The target is archaeal ribonuclease P protein component 1: MSARKILAVLRSGIIGKEVEVLASPDPSLIGVRGEVIDETRKTLKILRGSKAVVLAKENVVLLIDGLRVDGKLLLGRPEERLKKRYRI

The starting nanobody, numbered sequentially like the target: QVQLVESGGGLVQAGGSLRLSCTASGYLSSLDLAAWYRQAPGKERELVAAILRNGAAAYADSVKGRFTISRDNTKNTVSLQMDSLKPEDTAVYYCNAIRTSDDPPDDEEFWGQGTQVTVSS

This is the structural model for those sequences.
Amino acid sequence: MSARKILAVLRSGIIGKEVEVLASPDPSLIGVRGEVIDETRKTLKILRGSKAVVLAKENVVLLIDGLRVDGKLLLGRPEERLKKRYRI
Amino acid sequence: QVQLVESGGGLVQAGGSLRLSCTASGYLSSLDLAAWYRQAPGKERELVAAILRNGAAAYADSVKGRFTISRDNTKNTVSLQMDSLKPEDTAVYYCNAIRTSDDPPDDEEFWGQGTQVTVSS
């Protein structure tokens, strides 16, 4: 895992990527795999077979393209996460 | 240009703690990703921890639970708190930061010169 790989994930978004839940406060979600079909500021929707599962980004750790990604890193939309009004 | 200067390295007994600090000469708020890497003798440089502008962090599995990365944009610093240190944490630690561009080939990456951390048994 490298900082440049993290940036690539943040920029491209993850719709269409296969993900696996590595950690969650809801143990029934751990190990769930699916393709990301929608992404909001705070949630991901993944398709597992024919059923959609909604994940709260802030609560999960995901495997994406071989990277262990804290879902907090994905908060916001892709176009916002690196492009922002600088508050400072 | 941005310069990164590390401090806080040194010699420590196993089980001890150190706090590394990295001060940016420019505006840290313009740096979208900051990170700590380490390189032990004979090994490849590896990511230890990374932190986004919004405070979200990621950690290597080998240090999760023991190390905490933080950033303070008003003080222009990125810090690495290292607790429960082990001999295998012995390495040169490097501060790294990236200023992203709307055109990704124009991203700017900055590196510090490194600070030695030595953990004795």

Every structure and binding effect here is a model's prediction, presumably a reasonable guess, but never a measurement.

What happens with isoleucine in place of Leu33 in the nanobody's CDR1 and aspartate in place of Tyr59 in its CDR2? Leu33 rests against the target's helical Ala3 and Leu7, while Tyr59 has no stable partner.

Prediction: This mutant is a far better predicted binder and becomes the baseline. Ile33 contacts the target's Ile6 and Leu7, and Asp59 forms a salt bridge and a backbone hydrogen bond with the target's Arg68. The new charge pair is a plausible cause, though the mutations are not tested separately.

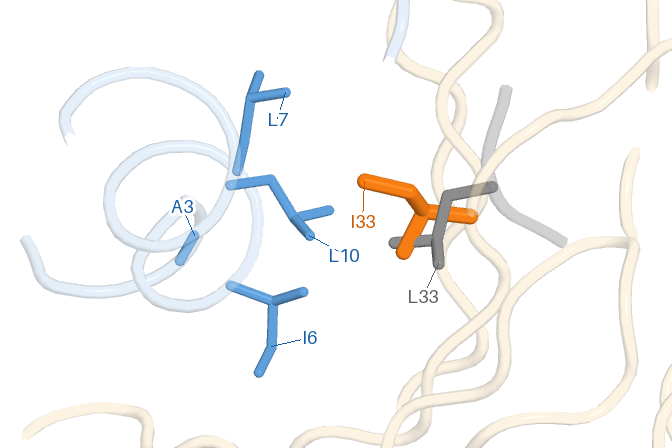
Isoleucine (orange) in place of Leu33 (gray), with target residues Ala3, Ile6, Leu7 and Leu10 in blue. Throughout, dashed lines are the polar contacts of just the one model drawn; the text goes by what most predictions agree on, which may be fewer bonds.

How does the baseline respond to tryptophan in place of Asp32 and histidine in place of Ala58? Asp32 forms salt bridges with the target's Lys84 and Arg87, and Ala58 touches its Val69.

Prediction: Predicted affinity falls sharply, and the pose shifts. Trp32 lies against target residues Leu7, Leu10, Arg81 and Leu82; His58 meets Ile6, Leu73 and the Arg68 backbone. These contacts apparently cannot make up for the lost salt bridges and altered fit.

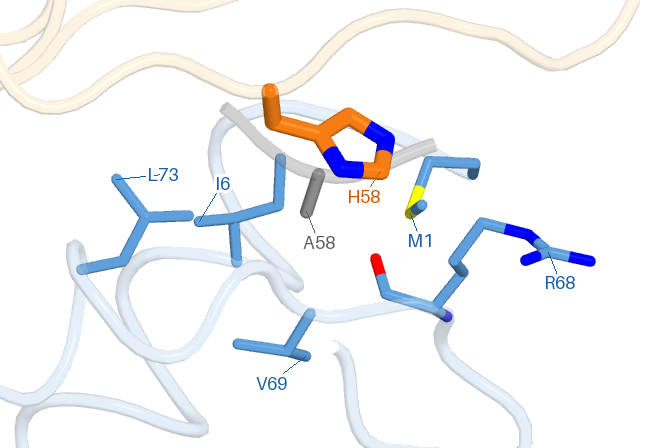
Histidine in place of Ala58, near the target's Ile6, Arg68, Val69 and Leu73.

What about leucine in place of Asp32 and, in CDR3, phenylalanine in place of Asp107? The first aspartate pairs with the target's Lys84 and Arg87, the second with its Arg4 and Arg11.

Prediction: The mutant is greatly inferior by the score, and the model cannot place it reliably. Removing two acids probably leaves this basic surface short of countercharges.

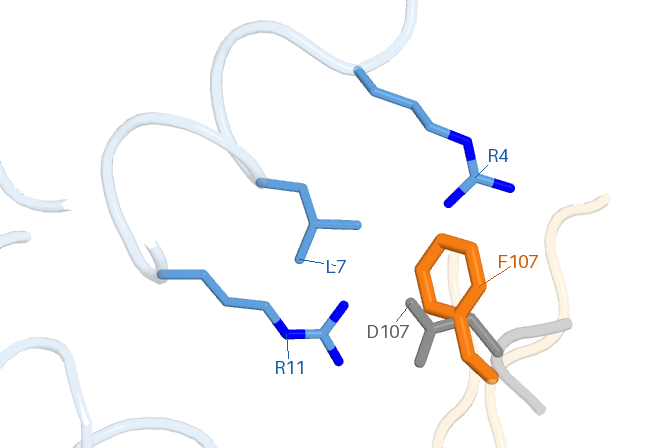
Phenylalanine in place of Asp107, laid onto the baseline pose beside the target's Arg4, Leu7 and Arg11.

Suppose we put valine in place of Ala58, which sits against Val69 on a target strand. What follows?

Prediction: The mutation is predicted to impair binding. Val58 still touches Val69, but the nanobody's Tyr37, Leu47 and Ala56 each lose a contact while others form. A branched side chain may be too bulky here to leave the surrounding fit intact.

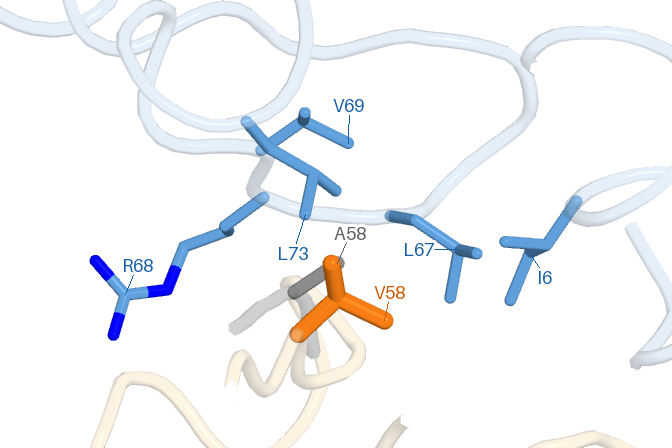
Valine in place of Ala58, among the target's Ile6, Leu67, Val69 and Leu73.

What do leucine in place of Ile33 and glutamine in place of Thr100 do together? Ile33 contacts the target's Ile6 and Leu7, and Thr100, in CDR3, hydrogen-bonds to its Lys84.

Prediction: This is a much poorer predicted binder, with no trustworthy pose. The starting design docks with Leu33, so suspicion falls on the longer glutamine, which may not reproduce threonine's hydrogen bonds.

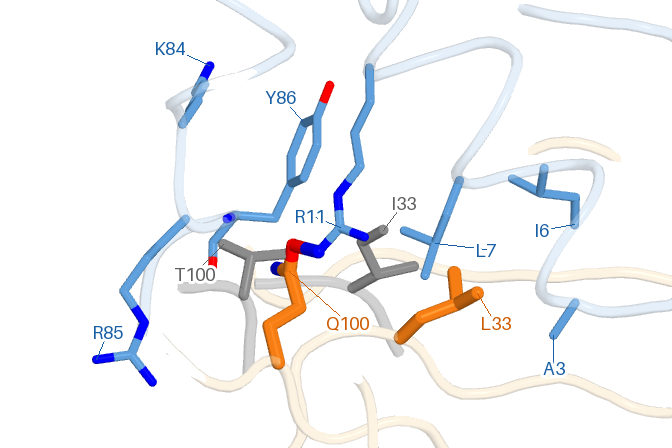
Glutamine in place of Thr100 and leucine in place of Ile33, with the target's Ile6, Leu7 and Lys84.

Does leucine in place of Asn96 matter? This CDR3 asparagine only grazes the target's Ala3.

Prediction: Predicted affinity is essentially unchanged, and the baseline stays. Leu96 settles against Ala3, but the nanobody's Ile33 and Leu47 lose the target's Ile6, so gains and losses may cancel.

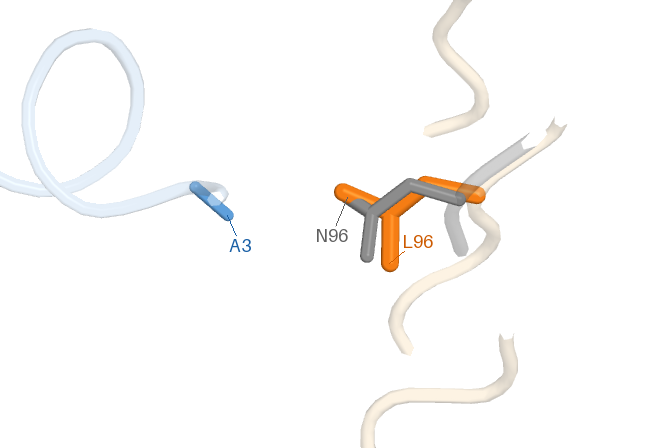
Leucine in place of Asn96, beside the target's Ala3.

How does aspartate in place of Asn54 fare? This CDR2 asparagine has no lasting contact with the target.

Prediction: The mutant is inferior by the score. Asp54 gains a salt bridge with the target's Arg85, but the nanobody's Asp32 loses its bridge to Lys84, and Thr100 loses a backbone hydrogen bond there. The new pairing seems to cost more useful ones.

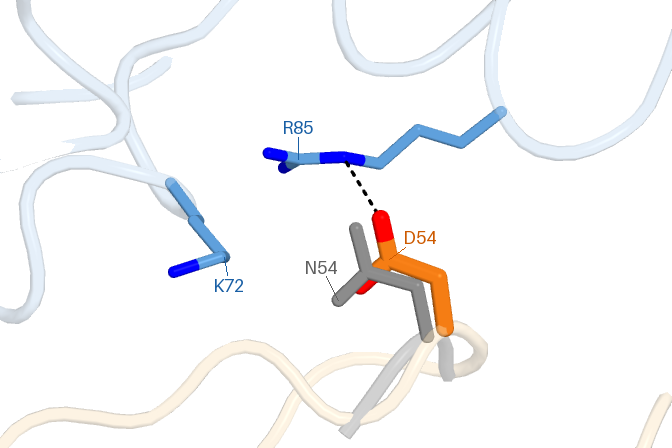
Aspartate in place of Asn54, with the target's Lys72 and Arg85.

Now consider leucine in place of Ile33 with threonine in place of Ala57. Ile33 touches the target's Ile6 and Leu7, and Ala57 makes a backbone hydrogen bond with its Asp70. Which way does this go?

Prediction: Predicted affinity rises, and this mutant becomes the baseline. Leu33 covers the target's Ala3 as well as Ile6 and Leu7, while Thr57 keeps the backbone bond. Fuller coverage of the helix may help, as may threonine's liking for strands, but the two cannot be separated here.

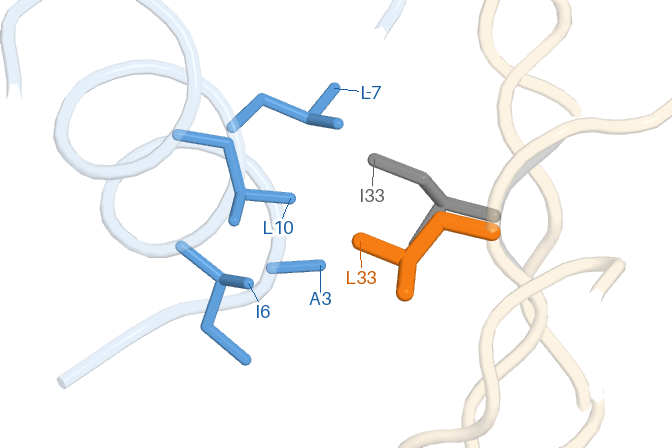
Leucine in place of Ile33, facing the target's Ala3, Ile6, Leu7 and Leu10.

What comes of glycine in place of Asn54 and tyrosine in place of Asp59? Asn54 now brushes the target's Lys72, and Asp59 holds its Arg68 through both charge and backbone.

Prediction: The pair is predicted to impair binding severely. Gly54 has no steady partner, and Tyr59 keeps only the backbone bond to Arg68. The missing salt bridge is a likely cause, though glycine may also loosen the loop.

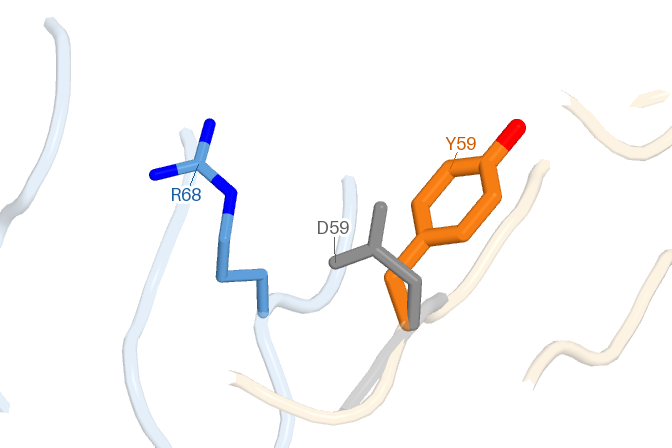
Tyrosine in place of Asp59, next to the target's Arg68.

What is the effect of aspartate in place of Leu33, which lies against the target's Ala3, Ile6 and Leu7?

Prediction: Predicted affinity drops steeply, and no reliable pose emerges. The target is rich in positive charge, but this patch is hydrophobic, and burying a carboxylate there probably means shedding water with little in return.

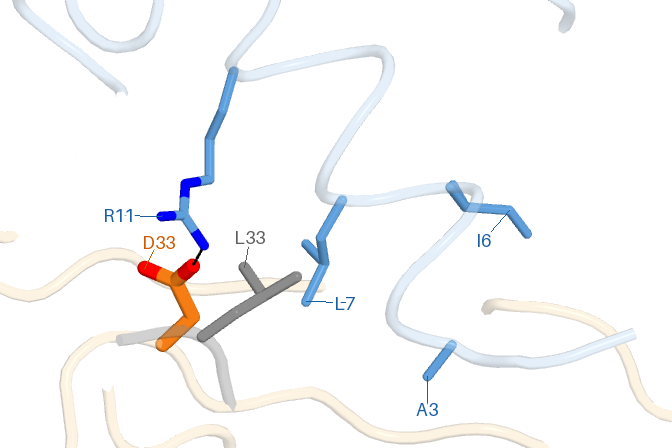
Aspartate in place of Leu33, with the target's Ala3, Ile6, Leu7 and Arg11.

And serine in place of Thr57, whose backbone bonds to the target's Asp70?

Prediction: The two designs are about level by the score, so threonine stays. Ser57 makes the same bond, and the nanobody's Asp32 gains a salt bridge to the target's Arg87. Threonine's methyl group appears dispensable, as suits a contact made through the backbone.

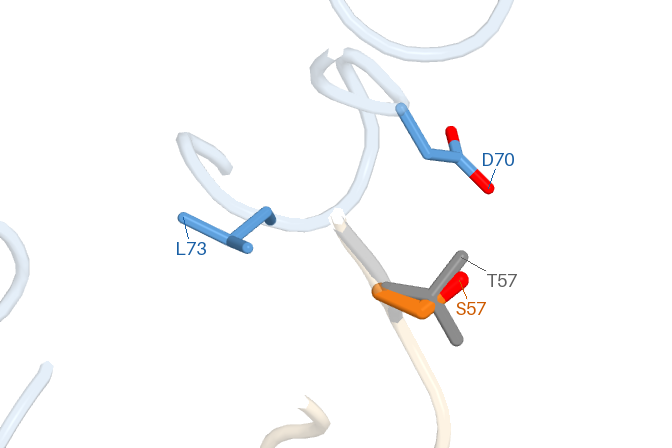
Serine in place of Thr57, near the target's Asp70 and Leu73.

Where does tyrosine in place of Asn54 lead? The asparagine makes only glancing contact with the target's Lys72.

Prediction: It yields a far poorer predicted binder. Tyr54 merely skims the target's Lys84 and Arg85, while the nanobody's Asp32 and Thr100 lose their bonds to Lys84. As with aspartate here, a side chain that turns toward Arg85 seems to disturb the Lys84 network.

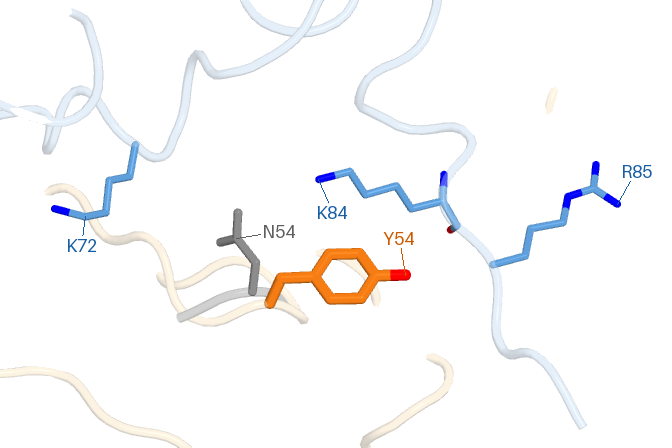
Tyrosine in place of Asn54, with the target's Lys72, Lys84 and Arg85.

What should we expect from valine in place of Pro104, a CDR3 residue that leans on the target's Arg11?

Prediction: By the score, the mutant is markedly inferior. Val104 finds no stable contact, and the nanobody's Ser101 loses its backbone hydrogen bond to Arg11. Proline's rigid ring probably holds the loop in a shape that supports both interactions.

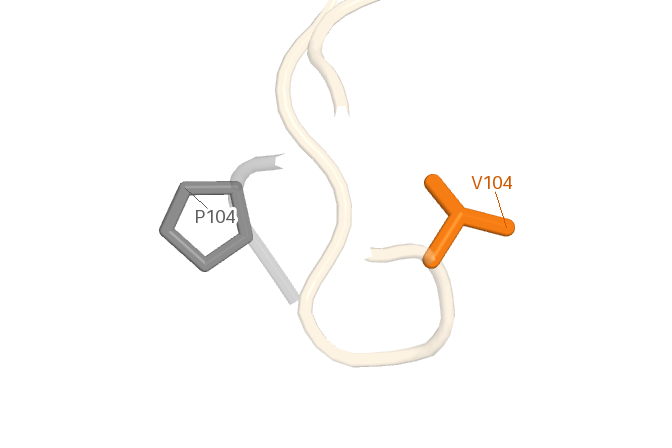
Valine in place of Pro104, with the baseline nanobody laid onto the mutant's pose.

How about glycine in place of Ala56? This CDR2 alanine sits against the target's Lys72 and Leu73.

Prediction: The mutation is predicted to improve binding and enters the baseline. Gly56 hardly touches either residue, but the nanobody's Asn54 gains a backbone hydrogen bond to Lys72, and its Asp32 and Arg53 engage the target's Arg87. Removing the methyl group may let the loop settle more favorably.

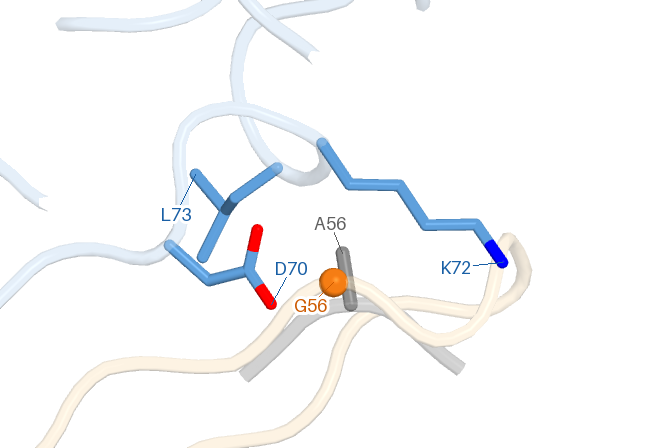
Glycine in place of Ala56, alongside the target's Asp70, Lys72 and Leu73.

What results from valine in place of Ala58 together with tyrosine in place of Ile98? Ala58 touches the target's Val69, and Ile98, in CDR3, covers its Ala3, Arg4 and Leu7.

Prediction: Predicted affinity falls a long way. Both positions keep their partners, and Val58 adds the target's Leu10, but the nanobody's Asp32 trades Lys84 and Arg87 for Arg11. Extra bulk may unseat the interface. Valine alone was unfavorable in an earlier baseline, so tyrosine's share is uncertain.

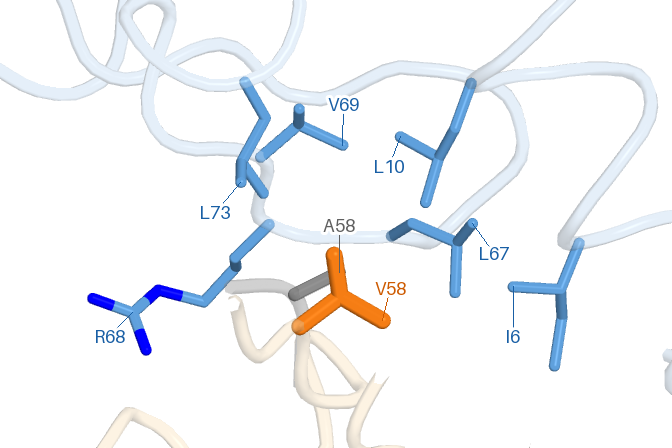
Valine in place of Ala58, with the target's Ile6, Leu10, Val69 and Leu73.

Take phenylalanine in place of Gly56 and methionine in place of Asp59. Gly56 lightly touches the target's Lys72 and Leu73, and Asp59 pairs with its Arg68. How does this mutant compare?

Prediction: It is a much poorer predicted binder. Phe56 contacts Leu73, but Met59 scarcely reaches Arg68, and the nanobody's Asp32 loses both salt bridges. Crowding at position 56 and the lost charge at 59 could each contribute.

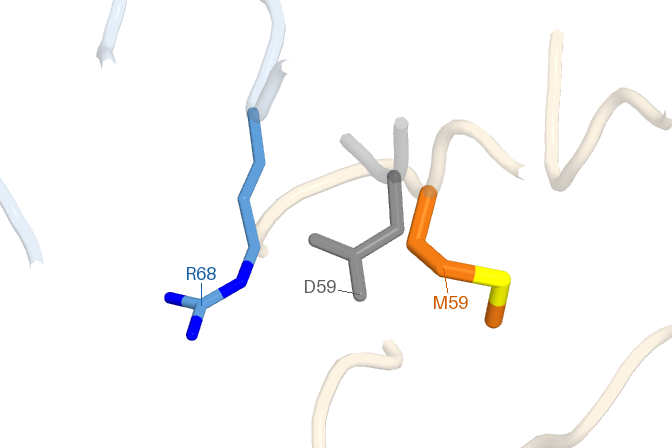
Methionine in place of Asp59, beside the target's Arg68.

What happens with serine in place of Asp32 and glutamate in place of Asn96? Asp32 bridges the target's Lys84 and Arg87, while Asn96 just grazes its Ala3.

Prediction: Predicted affinity falls. Ser32 has no lasting partner, Glu96 still only grazes Ala3, and the nanobody's Asn54 loses its backbone bond to the target's Lys72. The lost salt bridges are the likelier explanation, since the added acid finds no countercharge on the target.

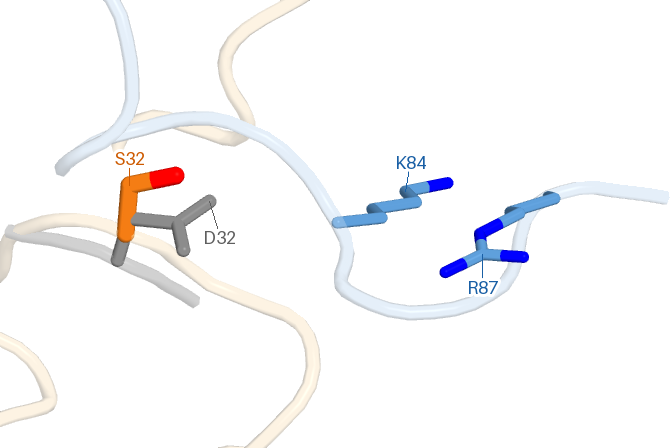
Serine in place of Asp32, with the target's Lys84 and Arg87.

The best design overall carries glycine in place of Ala56, threonine in place of Ala57 and aspartate in place of Tyr59, with Leu33 restored. It is a far better predicted binder than the start, and its interface is modelled with confidence.

Its sequence is: QVQLVESGGGLVQAGGSLRLSCTASGYLSSLDLAAWYRQAPGKERELVAAILRNGGTADADSVKGRFTISRDNTKNTVSLQMDSLKPEDTAVYYCNAIRTSDDPPDDEEFWGQGTQVTVSS

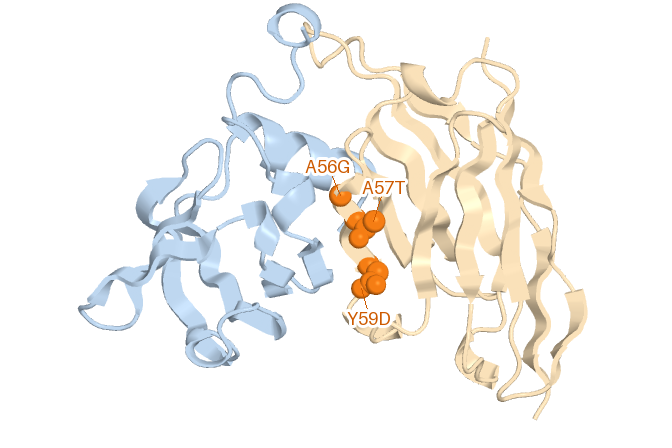
The final complex, with the target pale blue, the nanobody pale orange and side chains that differ from the start as orange spheres.

What, then, does this target want? The predictions favor a hydrophobic center bordered by well-placed acids. The nanobody's Leu33 and Ile98 cover the target's helix around Ala3 and Leu7. Around them, nanobody Asp32 pairs with target Lys84 and Arg87, Asp59 with Arg68, Asp107 with Arg11, and Glu109 with Arg4. The evidence for these acids comes from double mutants or, for Glu109, from contacts alone.

In CDR2, the predictions favor Asn54, glycine at 56, threonine or serine at 57 and the small Ala58, with the backbone bonded to the target's Arg68 and Asp70. In CDR3, they favor keeping Thr100 by the target's Lys84 and Pro104 against its Arg11. They disfavor charge at position 33, bulk at 56 or 58, and new contacts that come at the expense of the bonds to the target's Lys84.